Biochemist: The target is phosphate acetyltransferase from Hyphomicrobiales, possibly just one domain of it: MRIGARASVSRRFEPAEIAAFHRLAGAPEADASTVPEPLVAGMISHLLGVELPGRGTNYLKQSLDFHHAAPASRALVASVEITRLRPEKHLCDLATTVTCDDGRLIATGRALVYVEDVASREPAPDREAS

The starting nanobody, numbered sequentially along its chain, is: QVQLQESGGGLVQAGGSLRLSCTASGRTFFINYMGWFRQAPGKDREFVAAIVVIVGKTDNAGSVKGRFTISRDNAKNTVYLQMNSLKPEDTAVYYCAALIGDYPRDPNRYDYWGQGTQVTVSS

The two are predicted to dock like this:
Amino acid sequence: MRIGARASVSRRFEPAEIAAFHRLAGAPEADASTVPEPLVAGMISHLLGVELPGRGTNYLKQSLDFHHAAPASRALVASVEITRLRPEKHLCDLATTVTCDDGRLIATGRALVYVEDVASREPAPDREAS
Amino acid sequence: QVQLQESGGGLVQAGGSLRLSCTASGRTFFINYMGWFRQAPGKDREFVAAIVVIVGKTDNAGSVKGRFTISRDNAKNTVYLQMNSLKPEDTAVYYCAALIGDYPRDPNRYDYWGQGTQVTVSS
């Protein structure tokens, strides 16, 4: 792991998936044309736990500012970058973004995570559709 | 915090081609758009083209559509403007710009600007 290292993931959410989320959350009639903020934030959590820093990562803090509603059925790209490493404390700070395929900036933020072996962490496995 | 360096300007005959480059350095992660604007003497700065950095979607002004192509090399933090079929009215100083936010056609929204590079198209 190094400062400036980046990872991204692309995903779309269809109205049926969003409706299923709303049913689980107790709001079965809620609008399914936009992606709920918890699902958008979940893209970042997935990316941190799978790609960079990867498996064994524990969230300590996250902040996200949402700028636009994320549309259903459009590709969203979540991205992270390591901005600070404190290996003696097992800490990694990251910048985070989510962008829609039409250029709309959906969310920006930061994450602070705990990683047991920050300085010796192996690179996350390459994703098939990078 | 972000520095932009243009290159590739010069003198070219009408009908010719040029490729402009712009390299971003510094804290580039939050840049959402990189774009090109141009300014002829006595005129306002005019939108030419922009690219969404992370996804690669492009937007071109109508006046250059089909002739100019914006592209990006992700590994080098560099955007290019390929200018083909150049006309004398394309003569201007071309500016690279970076936008953290949205609304890529509005020059007043851009956060960082390069120094500009002169493009002169002779008859």
């Amino acid at each position: 792991m190094r400062i400036g290292a980046r990872a991204s993931v692309s995903r779309r959410f269809e109205p049926a998936e969003i409706a299923a989320f709303h049913r689980l959350a107790g709001a079965p009639e809620a609008d399914a044309s936009t992606v709920p903020e918890p699902l958008v934030a979940g893209m970042i959590s997935h990316l941190l736990g799978v790609e960079l820093p990867g498996r064994g990562t524990n969230y300590l803090k996250q902040s996200l500012d949402f700028h636009h509603a994320a549309p259903a059925s459009r590709a969203l790209v979540a991205s992270v970058e390591i901005t600070r490493l404190r290996p003696e404390k097992h800490l990694c700070d990251l910048a985070t973004t989510v962008t829609c395929d039409d250029g709309r900036l959906i969310a920006t933020g930061r994450a602070l995570v705990y990683v047991e072996d920050v300085a010796s962490r192996e690179p996350a496995p390459d994703r098939e559709a990078s | 915090q972000v520095q932009l360096q243009e290159s590739g300007g010069g003198l070219v005959q009408a009908g010719g081609s040029l490729r402009l480059s712009c390299t971003a350095s510094g804290r580039t992660f939050f840049i959402n758009y990189m774009g090109w604007f141009r300014q002829a003497p006595g005129k306002d700065r005019e939108f030419v083209a922009a690219i969404v950095v992370i996804v690669g979607k492009t937007d071109n002004a109508g006046s250059v559509k089909g002739r100019f192509t914006i592209s990006r090399d992700n590994a080098k933090n560099t955007v290019y403007l390929q200018m083909n079929s150049l006309k004398p009215e394309d003569t201007a100083v071309y500016y690279c710009a970076a936008l953290i936010g949205d609304y890529p056609r509005d020059p007043n929204r851009y956060d960082y600007w390069g120094q500009g590079t002169q493009v002169t198209v002779s008859s």

Structural biologist: All the structures and binding effects here come from computation rather than measurement.

Biochemist: True or false: F29H is predicted to make the nanobody a weaker binder.

Structural biologist: True, much weaker. F29, in CDR1, lies against the target's strands at R6, S79, V80, E81, A95, T96 and T97. With histidine, no reliable pose emerges. A smaller, more polar ring probably covers that broad patch less well. The starting design remains the running best.

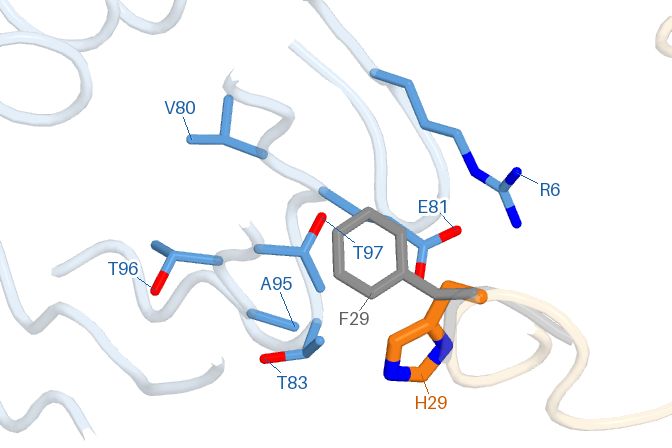
F29H overlaid on the earlier pose near target R6, E81 and A95, with the old side chain gray, the new one orange and target residues blue. Here and below, any dashes link polar atoms that lie close in one sampled model; the text goes by what most predictions agree on, which may be fewer bonds.

Biochemist: Does the N32M variant bind more tightly than the running best in the predictions?

Structural biologist: No, far less tightly. N32, also in CDR1, hydrogen-bonds to the backbone of target G103 and rests against L105 in the same loop. Methionine cannot supply the amide's hydrogen bond, which may be why the complex is no longer modelled with confidence.

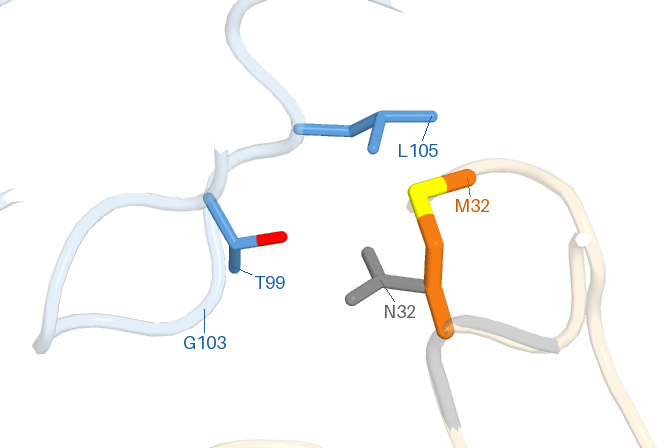
N32M overlaid on the earlier pose near target T99, G103 and L105.

Biochemist: Suppose we introduce V52L. What happens to binding?

Structural biologist: Predicted binding decreases. V52, in CDR2, sits against target G103, and the leucine variant has no dependable pose. Both side chains are hydrophobic, so I suspect there is too little room for the longer one.

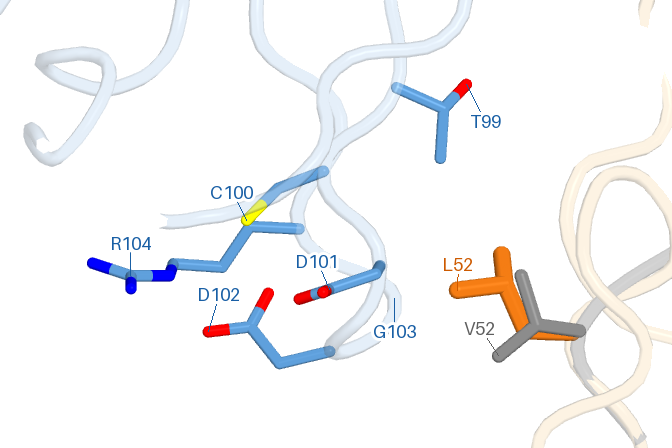
V52L overlaid on the earlier pose beside the target loop from D101 to R104.

Biochemist: True or false: F29K+V52Q+I54H weakens predicted binding.

Structural biologist: True, by a lot. F29 covers the strands, V52 meets target G103, and I54 in CDR2 leans on target T99. All these hydrophobic side chains become polar or charged, and the model cannot place the binder convincingly. No single replacement can be blamed.

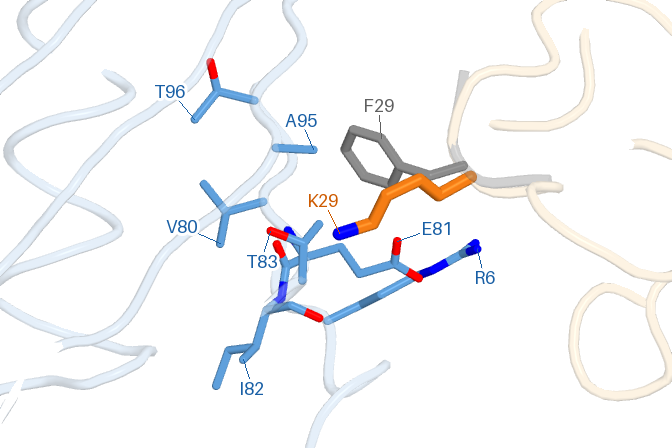
F29K overlaid on the earlier pose near target R6, E81 and A95.

Biochemist: Is the F30Y+I100L+D102E variant expected to bind more tightly than the running best?

Structural biologist: Yes, more tightly, and it becomes the running best. In CDR3, E102 keeps the aspartate's hydrogen bonds to target H68 and the L105 backbone, and adds packing against H68, R104 and L105. L100 only grazes L105, as isoleucine does. In CDR1, Y30 keeps target A95 and T97 but loses T108.

Elsewhere, binder I54 gains contact with target V77, binder Y33 loses its hydrogen bond to the G103 backbone, and binder K57 comes near the like-charged target R74. The extra packing may outweigh the costs, but the replacements cannot be credited separately.

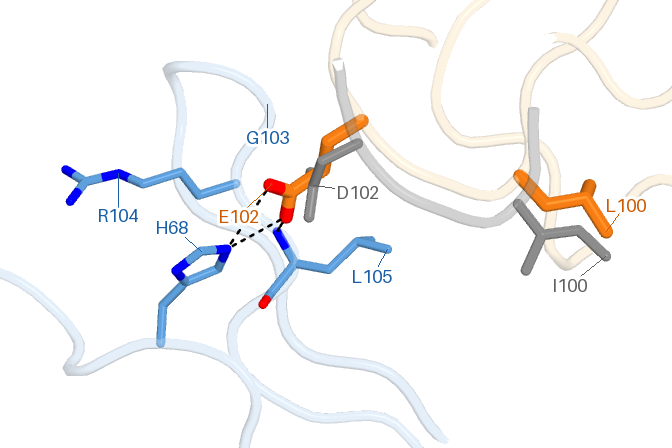
D102E and I100L beside target H68, R104 and L105.

Biochemist: Say we add N32M+G101S. What happens to binding?

Structural biologist: It drops sharply in the prediction, with no trustworthy pose. Binder G101, in CDR3, just brushes target L105, while N32 again gives up its bond to the G103 backbone. N32M is already damaging alone, so this says little about serine.

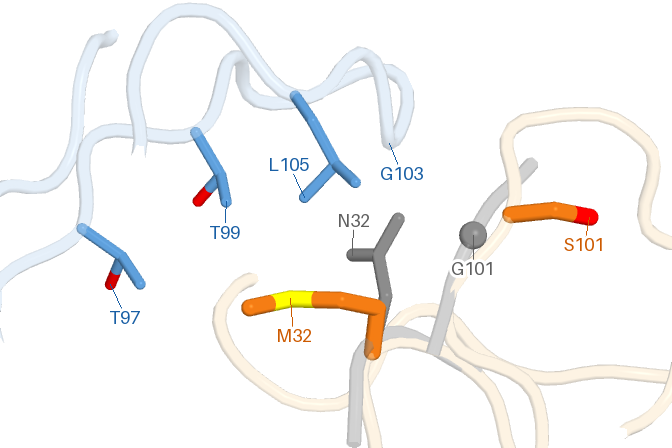
N32M and G101S overlaid on the earlier pose near target G103 and L105.

Biochemist: True or false: V55Y makes for a weaker binder in the model.

Structural biologist: True, it becomes weaker. V55, in CDR2, rests on target D101. Tyrosine keeps that contact, reaches V77 and C100, and hydrogen-bonds to the A75 backbone. Those gains don't explain the decline, so a fuller set of contacts is no guarantee of a better design.

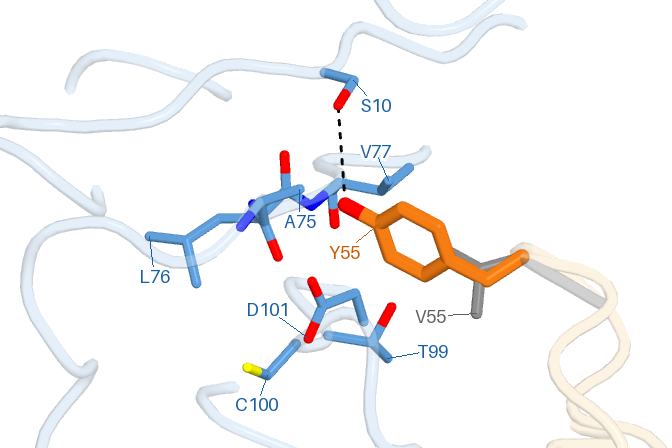
V55Y among target A75, V77, C100 and D101.

Biochemist: Does the T28K+F29V+K57M variant bind more tightly than the running best?

Structural biologist: No, it is predicted to bind far less tightly, and its pose is uncertain. T28, in CDR1, hydrogen-bonds to target R6, where lysine would bring positive charges together. Valine lacks the reach of F29's ring. In CDR2, K57M removes the charge near target R74 but also replaces a residue resting on target D102. Any of these could contribute.

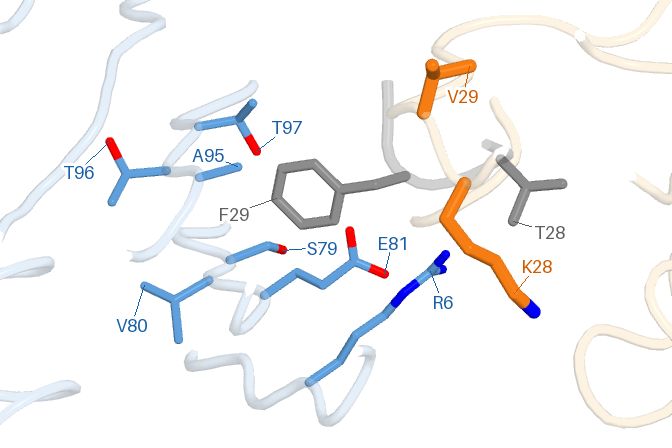
F29V and T28K overlaid on the earlier pose near target R6, E81 and T97.

Biochemist: What happens to binding if we introduce T28S+F29D+V55F?

Structural biologist: Computed binding falls steeply, and no clear pose remains. Serine could in principle keep T28's bond to target R6. However, aspartate swaps F29's ring for a negative charge near target E81, and phenylalanine adds bulk where V55 meets target D101. I suspect F29D most, though it isn't isolated.

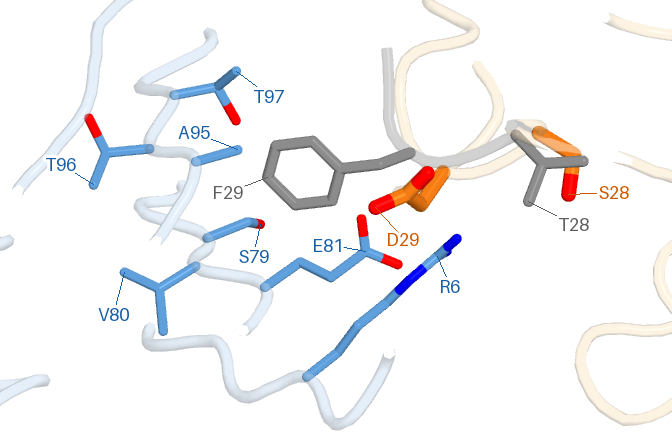
F29D and T28S overlaid on the earlier pose near target R6, E81 and A95.

Biochemist: True or false: Y30R+K57S is expected to weaken binding.

Structural biologist: True, greatly. Y30 lies on target A95 and T97, and K57 lies against target D102. The variant has no credible pose. Arginine may suit that small, uncharged patch less well than a ring, and serine may be too short to stand in for lysine.

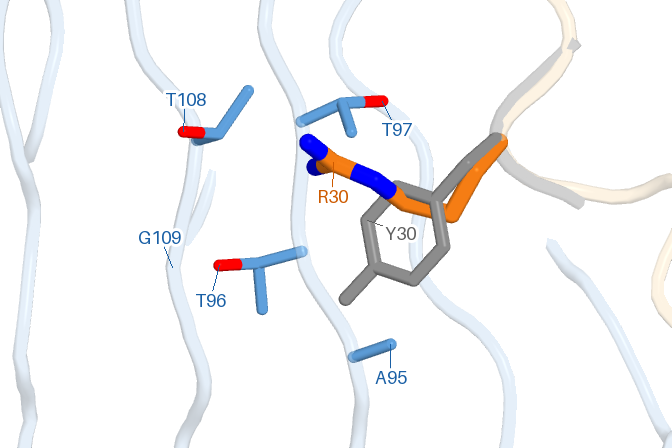
Y30R overlaid on the earlier pose near target A95, T97 and T108.

Biochemist: Does the R27K variant bind more tightly than the running best in the model?

Structural biologist: No, much less tightly. R27, in CDR1, forms a salt bridge with target E81 in the running best. Lysine keeps the charge, yet the pose becomes unreliable. The reach and hydrogen-bonding geometry of arginine's guanidinium group seem to matter as well.

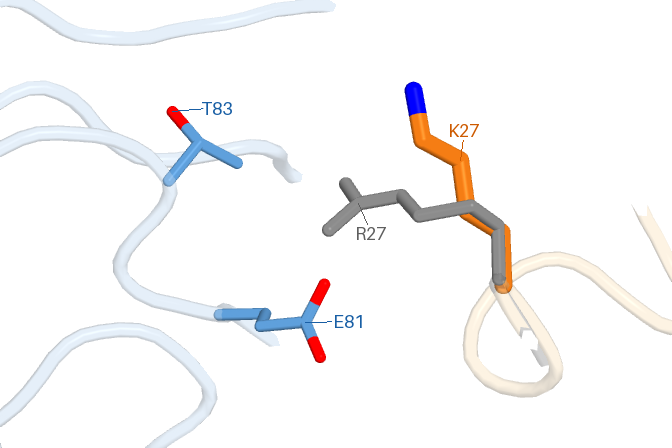
R27K overlaid on the earlier pose near target E81 and T83.

Biochemist: Suppose we make F29Y+V52K. What happens to binding?

Structural biologist: The prediction is a large decrease, without a settled pose. Tyrosine keeps the ring but adds a hydroxyl where F29 fits closely against the target's strands. Lysine puts a long, charged chain where V52 meets target G103. Since even leucine does poorly at 52, I can't blame the hydroxyl alone.

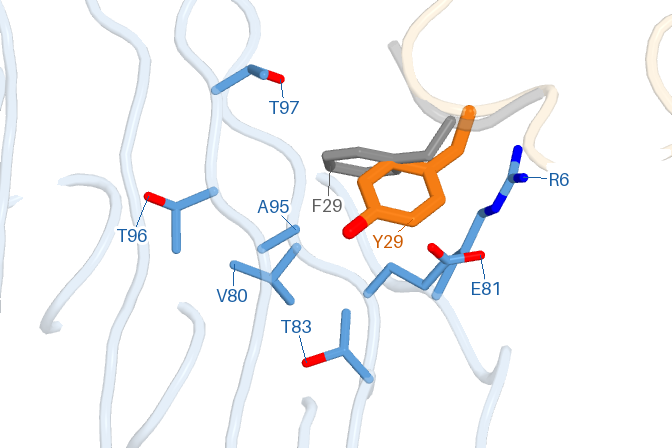
F29Y overlaid on the earlier pose near target R6, E81 and A95.

Biochemist: True or false: L100H+E102D lowers predicted affinity.

Structural biologist: True, substantially. L100 only skims target L105, whereas E102 bonds to H68 and the L105 backbone and packs against R104. The variant cannot be positioned with confidence. Histidine might disturb the shape of CDR3, or the shorter acid might lose packing, and this candidate can't separate the two.

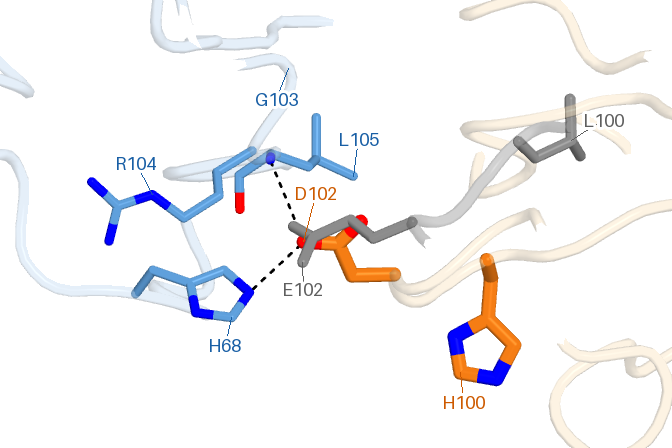
E102D and L100H near target H68, R104 and L105.

Biochemist: Is the Y33W+V52A variant predicted to bind more tightly than the running best?

Structural biologist: Yes, more tightly, so it takes over as the running best. Y33, in CDR1, has only glancing contact with target D102 and G103. Tryptophan packs against G103 and hydrogen-bonds to its backbone, while A52 draws back from that glycine. Binder V55 gains target V77 and T99, and binder K57 is no longer close to target R74. Alanine may make room for the larger ring, but neither replacement appears alone.

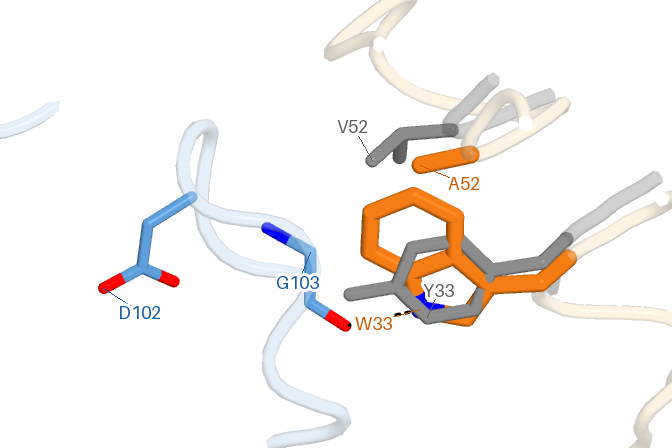
Y33W and V52A beside target D102 and G103.

Biochemist: If we introduce I54M, what happens to binding?

Structural biologist: Predicted binding stays about the same. Isoleucine packs against target V77, while the flexible methionine lightly touches V77, S79, T97 and T99. Wider but looser contact seems an even trade, and the running best keeps I54.

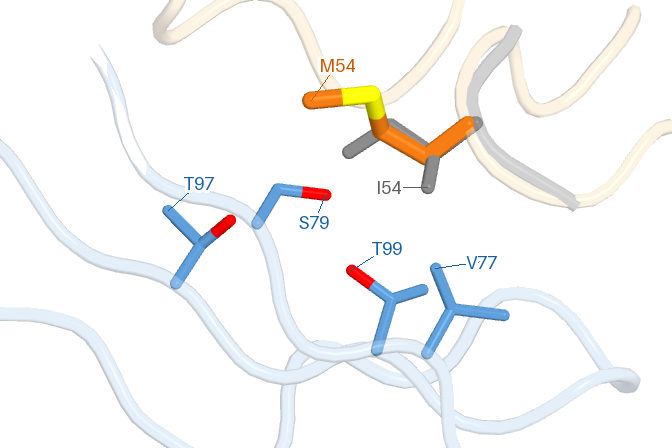
I54M near target V77, S79, T97 and T99.

Biochemist: True or false: I54S+V55W gives a weaker binder in the predictions.

Structural biologist: True, far weaker, with no convincing pose. I54 and V55 both cover target V77, and V55 also meets T99 and D101. Serine removes hydrophobic surface, and tryptophan may be too bulky, which would fit the result with tyrosine at 55.

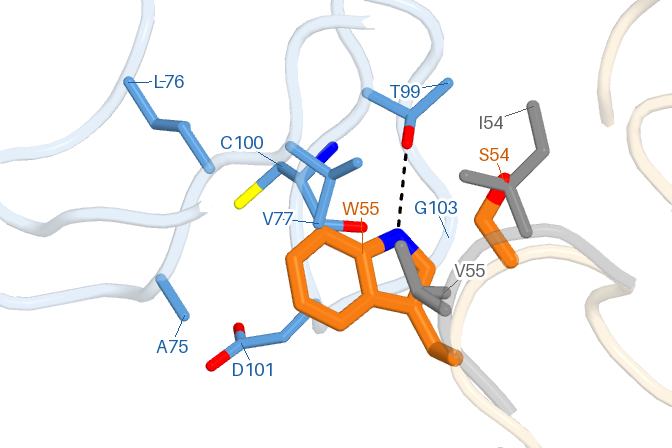
V55W and I54S overlaid on the earlier pose near target V77, T99 and D101.

Biochemist: Does the E102D variant bind more tightly than the running best?

Structural biologist: Yes, it is modelled as tighter and becomes the running best. Aspartate keeps the hydrogen bonds to target H68 and the L105 backbone and the packing on R104 and L105, losing only the packing on H68. The contacts don't explain the gain, though a shorter chain may cost less to hold still. This casts suspicion on L100H in the earlier pair, and suggests that D102E may not drive the first improvement, although the surrounding residues now differ.

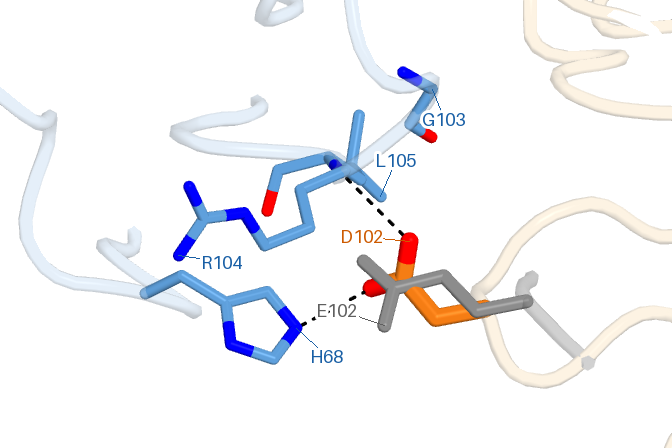
E102D beside target H68, R104 and L105.

Biochemist: Say we introduce L100F+D102Y. What happens to binding?

Structural biologist: Expected binding decreases. F100, like leucine, hardly reaches target L105. Y102 lies against target H68, G103 and R104 but loses both of the aspartate's hydrogen bonds. That loss is the likelier cause, though phenylalanine may contribute.

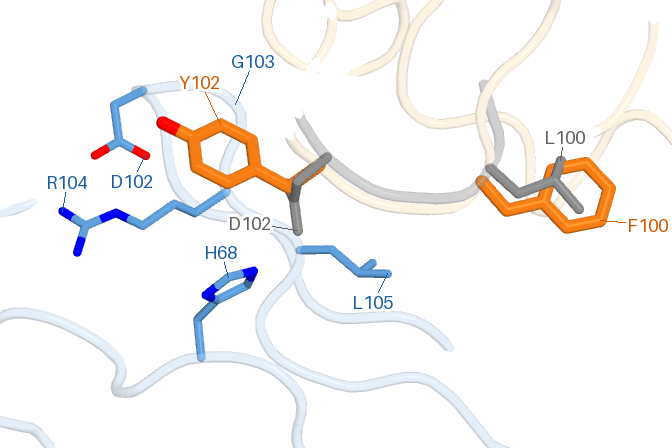
D102Y and L100F near target H68, G103, R104 and L105.

Biochemist: Which design is best overall?

Structural biologist: The one carrying F30Y+Y33W+V52A+I100L, with position 102 back at aspartate. It has a confident modelled interface and is predicted to bind far better than the start. Its sequence is: QVQLQESGGGLVQAGGSLRLSCTASGRTFYINWMGWFRQAPGKDREFVAAIAVIVGKTDNAGSVKGRFTISRDNAKNTVYLQMNSLKPEDTAVYYCAALLGDYPRDPNRYDYWGQGTQVTVSS

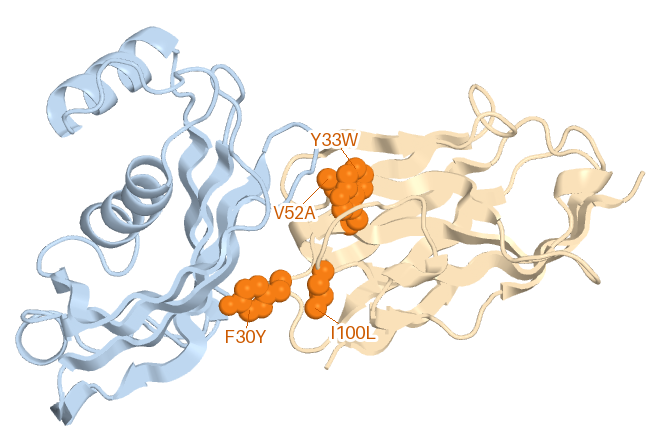
The final complex, with the target pale blue, the binder pale orange and side chains that differ from the start as orange spheres.

Biochemist: So what does this target want from a binder?

Structural biologist: On the target's strands, the predictions favor aromatic rings: F29 across the patch around V80 and A95, and Y30, which in the final model packs on A95, T97 and T108 and bonds to the G109 backbone. Alongside, they favor arginine at binder position 27 and retain T28's bond to target R6. Nonaromatic hydrophobic residues at binder positions 54 and 55 suit the surface around target V77.

At the target's loops, they favor hydrogen bonds: N32 and W33 to the G103 backbone, with a small A52 nearby, and an acid at binder position 102, preferably aspartate in the final setting, to H68 and the L105 backbone.

They disfavor methionine at 32, lysine at 27, side chains larger than valine at 52 and rings at 55. Every candidate that replaces F29 or K57 also fares badly, though among those replacements only F29H is seen on its own.